# A helical minibinder against an archaeal DUF1805 protein

The binder covers a patch of largely hydrophobic strands, bordered by loops and a helix, on a DUF1805 domain-containing protein from a Micrarchaeota archaeon. All structures and binding outcomes here are computed, and none is measured.

Target sequence: MREQERRFIEEVLGRVLMINIGNLPMFIYKSTKRPGYIVSYYLDISASDKVGDVAAVCGAVRSKEEFLRAKLIAVTSWAEKIGLKSGMQVKRAIKILEEYK

Starting design, a 79-residue minibinder: ESDPEFIARIFSNVFITPLKTYKEIEKDPDFPESVRKEAKRKYKALGKFAEDAFSQFEDLFRKSGQGSLYDDLMARLNQ

The predicted pose of the binder on its target:
Amino acid sequence: MREQERRFIEEVLGRVLMINIGNLPMFIYKSTKRPGYIVSYYLDISASDKVGDVAAVCGAVRSKEEFLRAKLIAVTSWAEKIGLKSGMQVKRAIKILEEYK
Amino acid sequence: ESDPEFIARIFSNVFITPLKTYKEIEKDPDFPESVRKEAKRKYKALGKFAEDAFSQFEDLFRKSGQGSLYDDLMARLNQ
């Protein structure tokens, strides 16, 4: 169980995309198991909701590790249906998206 | 192993749509001059960030056979 969780976190960190945008990077995680994604700060969550995406946005962060510890500030109504909600840690949201138990 | 189509959707959400909005405000004489000048400033600043960020993915798009999608998005940034 601890080894499986460590491997999961290592795999997740390796899959987080970081894009430099001026002084504040954008971090992106795309689900592998089902449609879904989480983006730091920059995402227009209303636009994602309108197109039917399972999506969430967290606040400003400056590293991949900080991204995983960050909390969701908004989710689409589609993301709510699978259990994502505001205030949830990004890491927990990723476990839900990947169906990790 | 990001999908080029996914990256394109994120960039459209984050950059292209708001850039289009700022340009529309800048061109609309029904807005006060101060609002139009601010939209022009935001367009220029966000456009530079978008161009810099999206250029980092050119190789990803071209190596995956999606070079035309990349070219289309870059053209939209430079309208």

Each mutant is made from the working design, the best one so far, and compared with it. Substitutions are always in the binder.

## Helix contacts with the target's strands and loops

Mutant 1, F6M+F11L, replaces two rings on helix 1: F6 lies against target I28, K30 and Y37, and F11 against target I19. Computed binding falls sharply. The binder has no reliable placement, possibly because the smaller side chains cover the strands poorly.

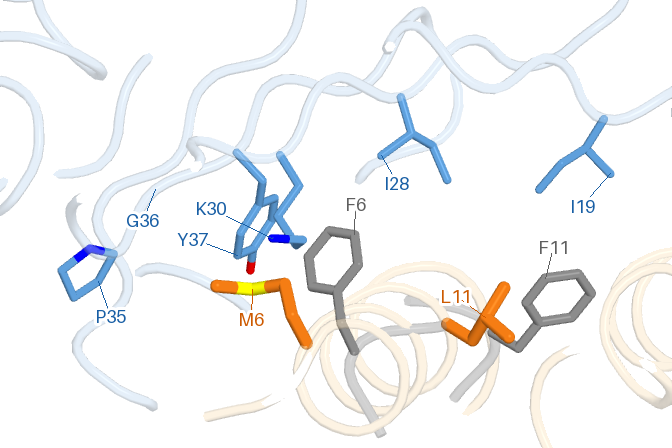
F6M+F11L near target I19, I28, K30 and Y37, with old side chains gray, new ones orange and target residues blue. The close-ups each come from a single predicted structure, whose polar contacts are dashed; the description keeps to bonds found in a majority of the models.

In mutant 2, I10V+F57L, I10 on helix 1 starts against target M26 and Y37, and F57 on helix 2 against target L17 and I19. The predicted effect is strongly negative. V10 keeps only Y37 and L57 makes no lasting contact, which suggests thinner packing under both helices.

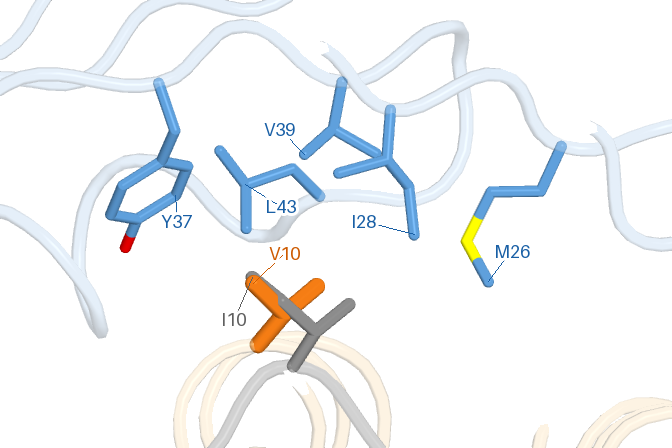
I10V beside target M26, I28 and Y37.

Mutant 3, V14M+F57L, pairs the same helix 2 substitution with a change at V14, which rests on target M26 and Y42. The modelled interaction gets much weaker. M14 additionally reaches target L43, but binder N13 loses both L43 and its hydrogen bond to the target D44 backbone. Methionine may crowd its neighbor, and L57 again disengages.

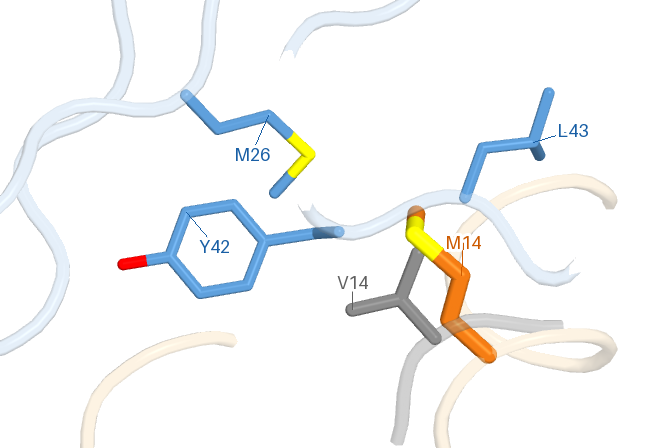
V14M among target M26, Y42 and L43.

Mutant 4, F6H+N13M, alters the F6 ring and N13, which touches target L43 and D44 and hydrogen-bonds to the D44 backbone and S48. By the model, it is far less likely to bind. No clear binding arrangement emerges, perhaps because histidine is more polar than phenylalanine and methionine cannot replace those hydrogen bonds.

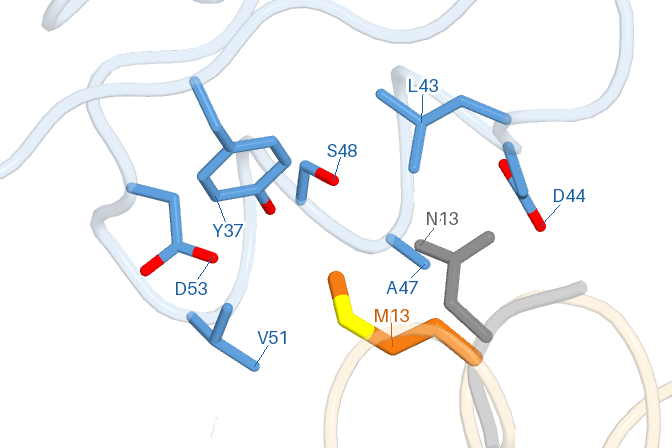
N13M, overlaid on the working design's pose, near target L43, D44 and S48.

## The rim and helix 1

Mutant 5 is P4L+P18N+D28N+Q56E, and of these positions only Q56 brushes the target, at N20. Computed binding drops steeply. E56 hydrogen-bonds to the target N20 backbone and N18 grazes target D44, while binder I10 leaves target M26. These modest changes do not explain so large a loss.

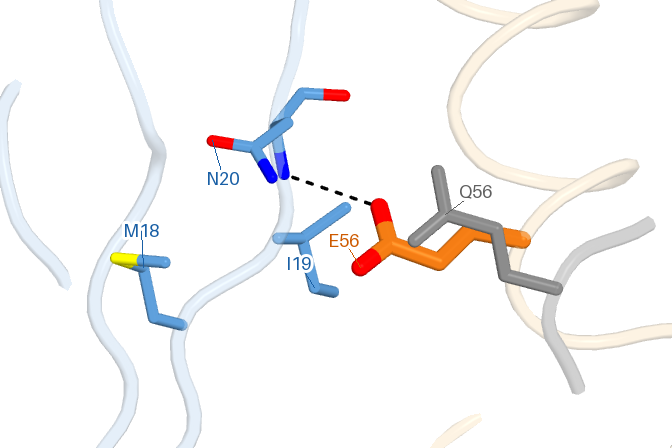
Q56E beside target M18, I19 and N20.

Mutant 6, E1D+F6H+I10P+N13D, changes the free N-terminal residue, two side chains lying on target Y37, and the hydrogen-bonding N13. It is predicted to bind much more weakly, and its position is uncertain. Proline may distort helix 1, and aspartate may be repelled by target D44.

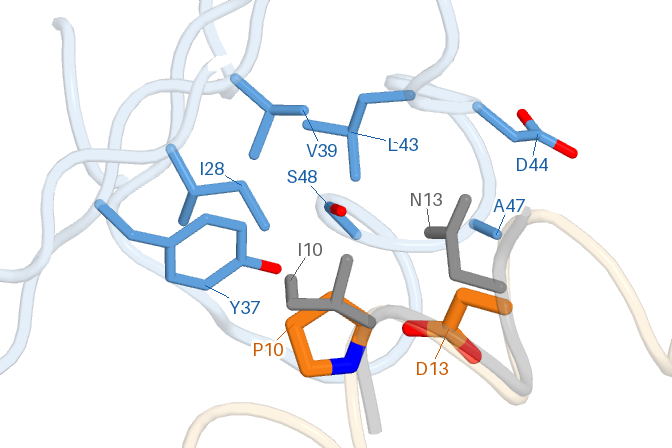
I10P+N13D, overlaid on the working design's pose, near target Y37, D44 and S48.

In mutant 7, D3N+F11Y+N13D+F15I, N13 changes along with D3, which skims target K30, and F11 and F15, which cover target I19 and I21, respectively. The predicted effect is large and negative, with no dependable complex. An acid near target D44 and altered hydrophobic packing could both contribute.

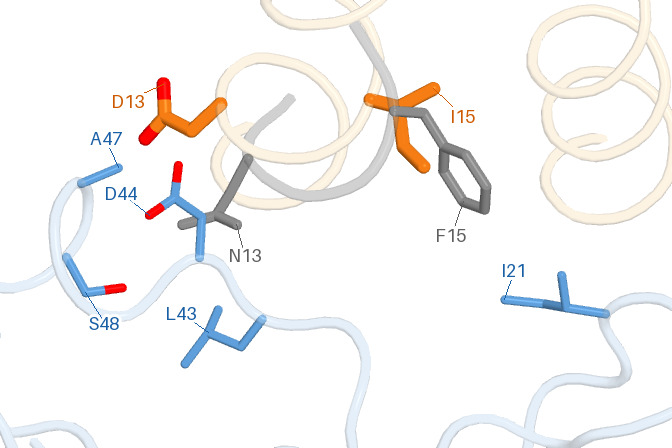
N13D+F15I, overlaid on the working design's pose, near target I21, D44 and S48.

## The strand face beneath helix 1

Mutant 8 is E1D+F6L+I7L+F49L. Originally E1 is free, F6 covers its strand site, I7 grazes target L17, and F49 on helix 2 meets target I21 and G22. Computed binding goes down. D1 gains a salt bridge to target R15 and L7 brushes target L17 and I28, but L6 loses I28 and L49 loses G22. Binder N13 also gives up its bond to target D44, and the losses apparently outweigh the gains.

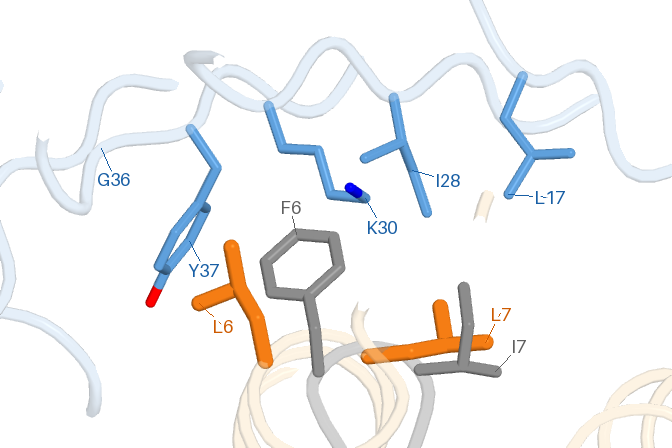
F6L+I7L near target L17, I28, K30 and Y37.

Mutant 9, F6I+Q56E, replaces the ring on target I28, K30 and Y37 and the glutamine beside target N20. The modelled interaction weakens greatly. I6 retains only K30, and E56 has no stable partner. Branched isoleucine probably cannot span the surface that a flat ring covers.

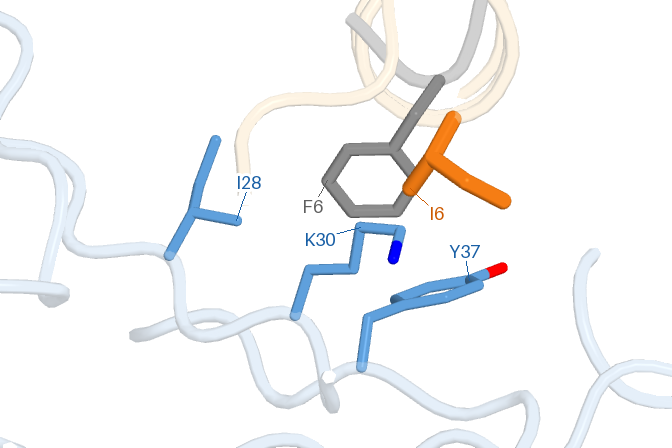
F6I beside target I28, K30 and Y37.

Mutant 10, R9M+F11V+V14M+F15M, changes R9, which forms a salt bridge with target D53, and three residues that together cover target I19, I21, M26 and Y42. The model rates it much less likely to bind. It finds no settled position, plausibly because the charge pair and two rings disappear together.

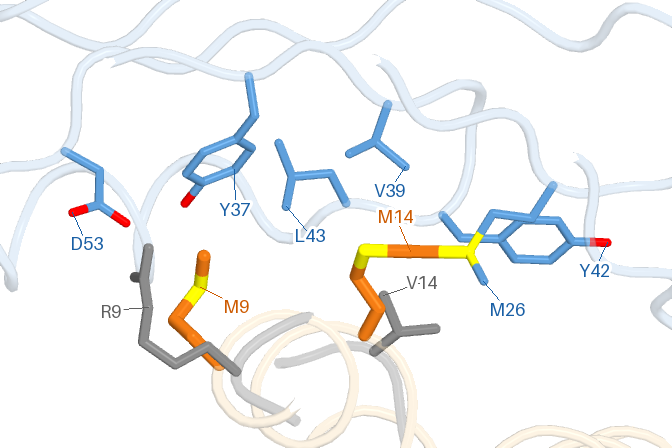
R9M+V14M near target M26, Y42 and D53.

Mutant 11, E1D+F6L, repeats part of mutant 8, at the free terminus and the ring on target I28, K30 and Y37. Computed binding goes far down, and the complex is poorly defined. Loss of the ring is the likelier cause, though the contacts do not show why mutant 8 suffers less.

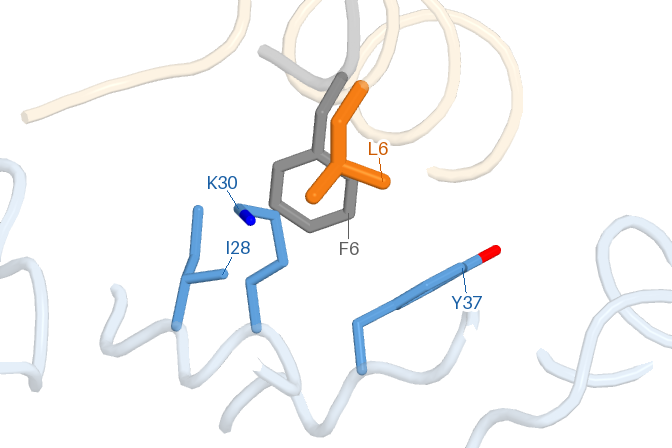
F6L beside target I28, K30 and Y37.

Mutant 12, F6A+F15W, removes that same ring and enlarges the one on target I21. The predicted effect is heavily negative, with no trustworthy placement. Alanine probably leaves the strand site uncovered, and the tryptophan cannot be judged separately.

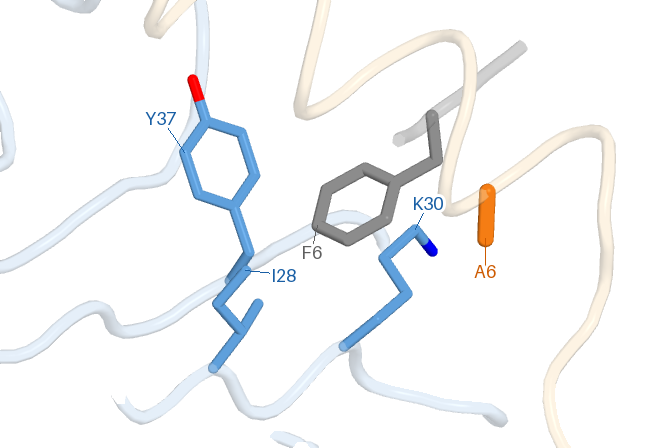
F6A beside target I28, K30 and Y37.

In mutant 13, S2I+F15K, S2 has no regular target partner, whereas F15 lies on target I21. The mutant is predicted to bind far more weakly. No convincing complex forms, perhaps because charged lysine suits that hydrophobic spot poorly.

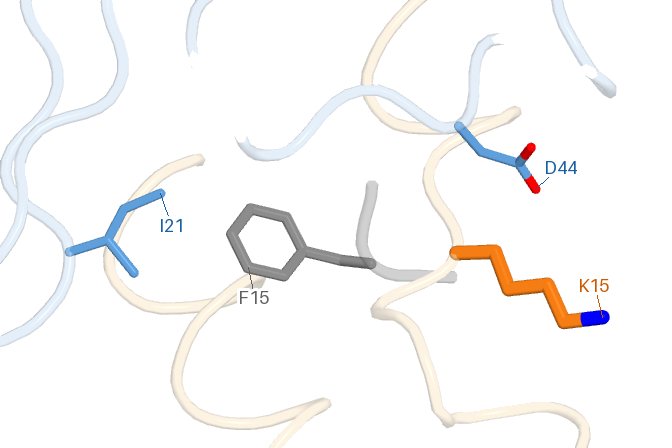
F15K, overlaid on the working design's pose, near target I21 and D44.

## The D44 loop and the strand under helix 2

Mutant 14, V14Q+F57V, alters V14, on target M26 and Y42, and F57, on target L17 and I19. Computed binding goes up, and this mutant replaces the starting sequence as the working design.

The binder shifts on the target. Q14 now lies against target L43 and D44 and hydrogen-bonds to the D44 backbone and S48, taking over the role of binder N13. N13 moves onto target A47 and V51 and bonds to the A47 backbone. V57 keeps target I19, although binder F11 loses it. The likely benefit is that two amides now engage the target's loop and helix, but neither substitution is tested alone.

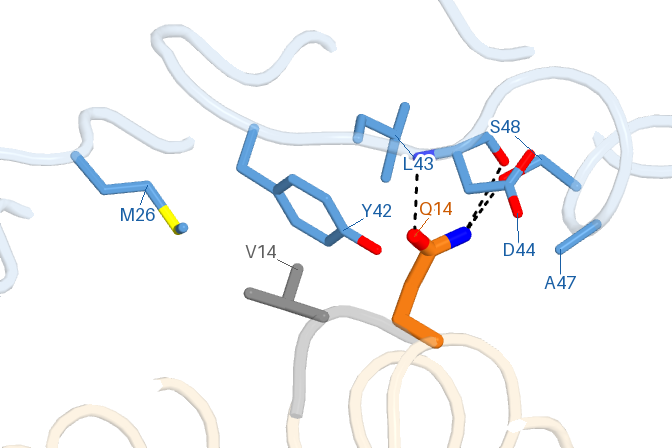
V14Q among target L43, D44, A47 and S48.

Mutant 15 adds P18Q+T21L+D52I+Q56E. P18 and T21 on helix 1 have no persistent contacts. On helix 2, D52 skims target I21 and G22, and Q56 now rests on target I19 and N20. The modelled interaction gets stronger, and all four substitutions join the working design.

Q18 reaches target A47, I52 settles on target I21, and binder L46 gains target Y42. E56 keeps the glutamine's partners, while L21 stays off the interface. Trading an acid for a hydrophobic side chain beside I21 plausibly helps, as may the added contact from Q18, but their contributions are not separated.

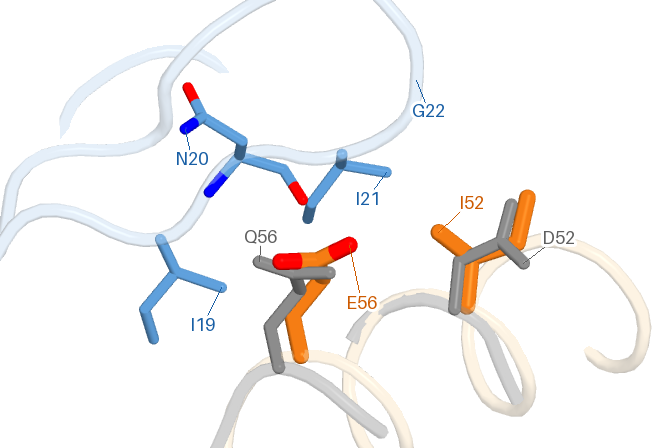
D52I+Q56E along target I19, N20, I21 and G22.

## Aromatic and charged contacts on helix 1

Mutant 16 is F6W+R9L+F15Y+L60M. F6 still covers target I28, K30 and Y37, R9 pairs with target D53, F15 now lies on target Y42, and L60 has no consistent contact. Computed binding declines sharply, and the binder cannot be placed reliably. Oversized rings, the missing salt bridge or both may be responsible.

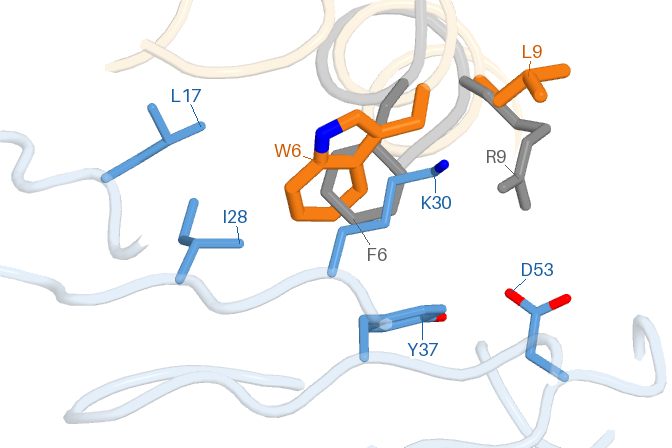
F6W+R9L, overlaid on the working design's pose, near target I28, K30, Y37 and D53.

## The whole interface

The best design is mutant 15, which carries V14Q+P18Q+T21L+D52I+Q56E+F57V and is predicted to bind much more tightly than the starting design.

Final sequence: ESDPEFIARIFSNQFITQLKLYKEIEKDPDFPESVRKEAKRKYKALGKFAEIAFSEVEDLFRKSGQGSLYDDLMARLNQ

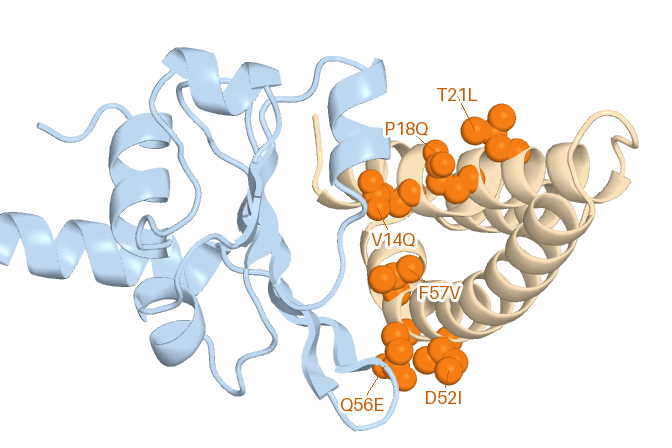
The final complex, with the target pale blue, the binder pale orange and side chains that differ from the start as orange spheres.

The predictions favor hydrophobic cover of the target's strands, flanked by polar contacts. On helix 1, that means phenylalanine at position 6 over target I28, K30 and Y37; every mutant replacing it fares worse, though always with other substitutions present. Binder I10, F11 and F15 extend the cover to target Y37, M26 and Y42. Arginine at 9 pairs with target D53, and neutral amides at 13 and 14 hydrogen-bond to target S48 and the backbones of D44 and A47. On helix 2, the favored side chains at 46, 49, 52, 53 and 57 are nonpolar and lie over target I19, I21, Y41 and Y42, with valine sufficient at 57 in the shifted pose.

Judging from combined substitutions, the predictions disfavor resizing the ring at 6, removing the charge at 9, shortening position 10 or placing proline there, putting aspartate or methionine at 13, and replacing the phenylalanines at 11 and 15.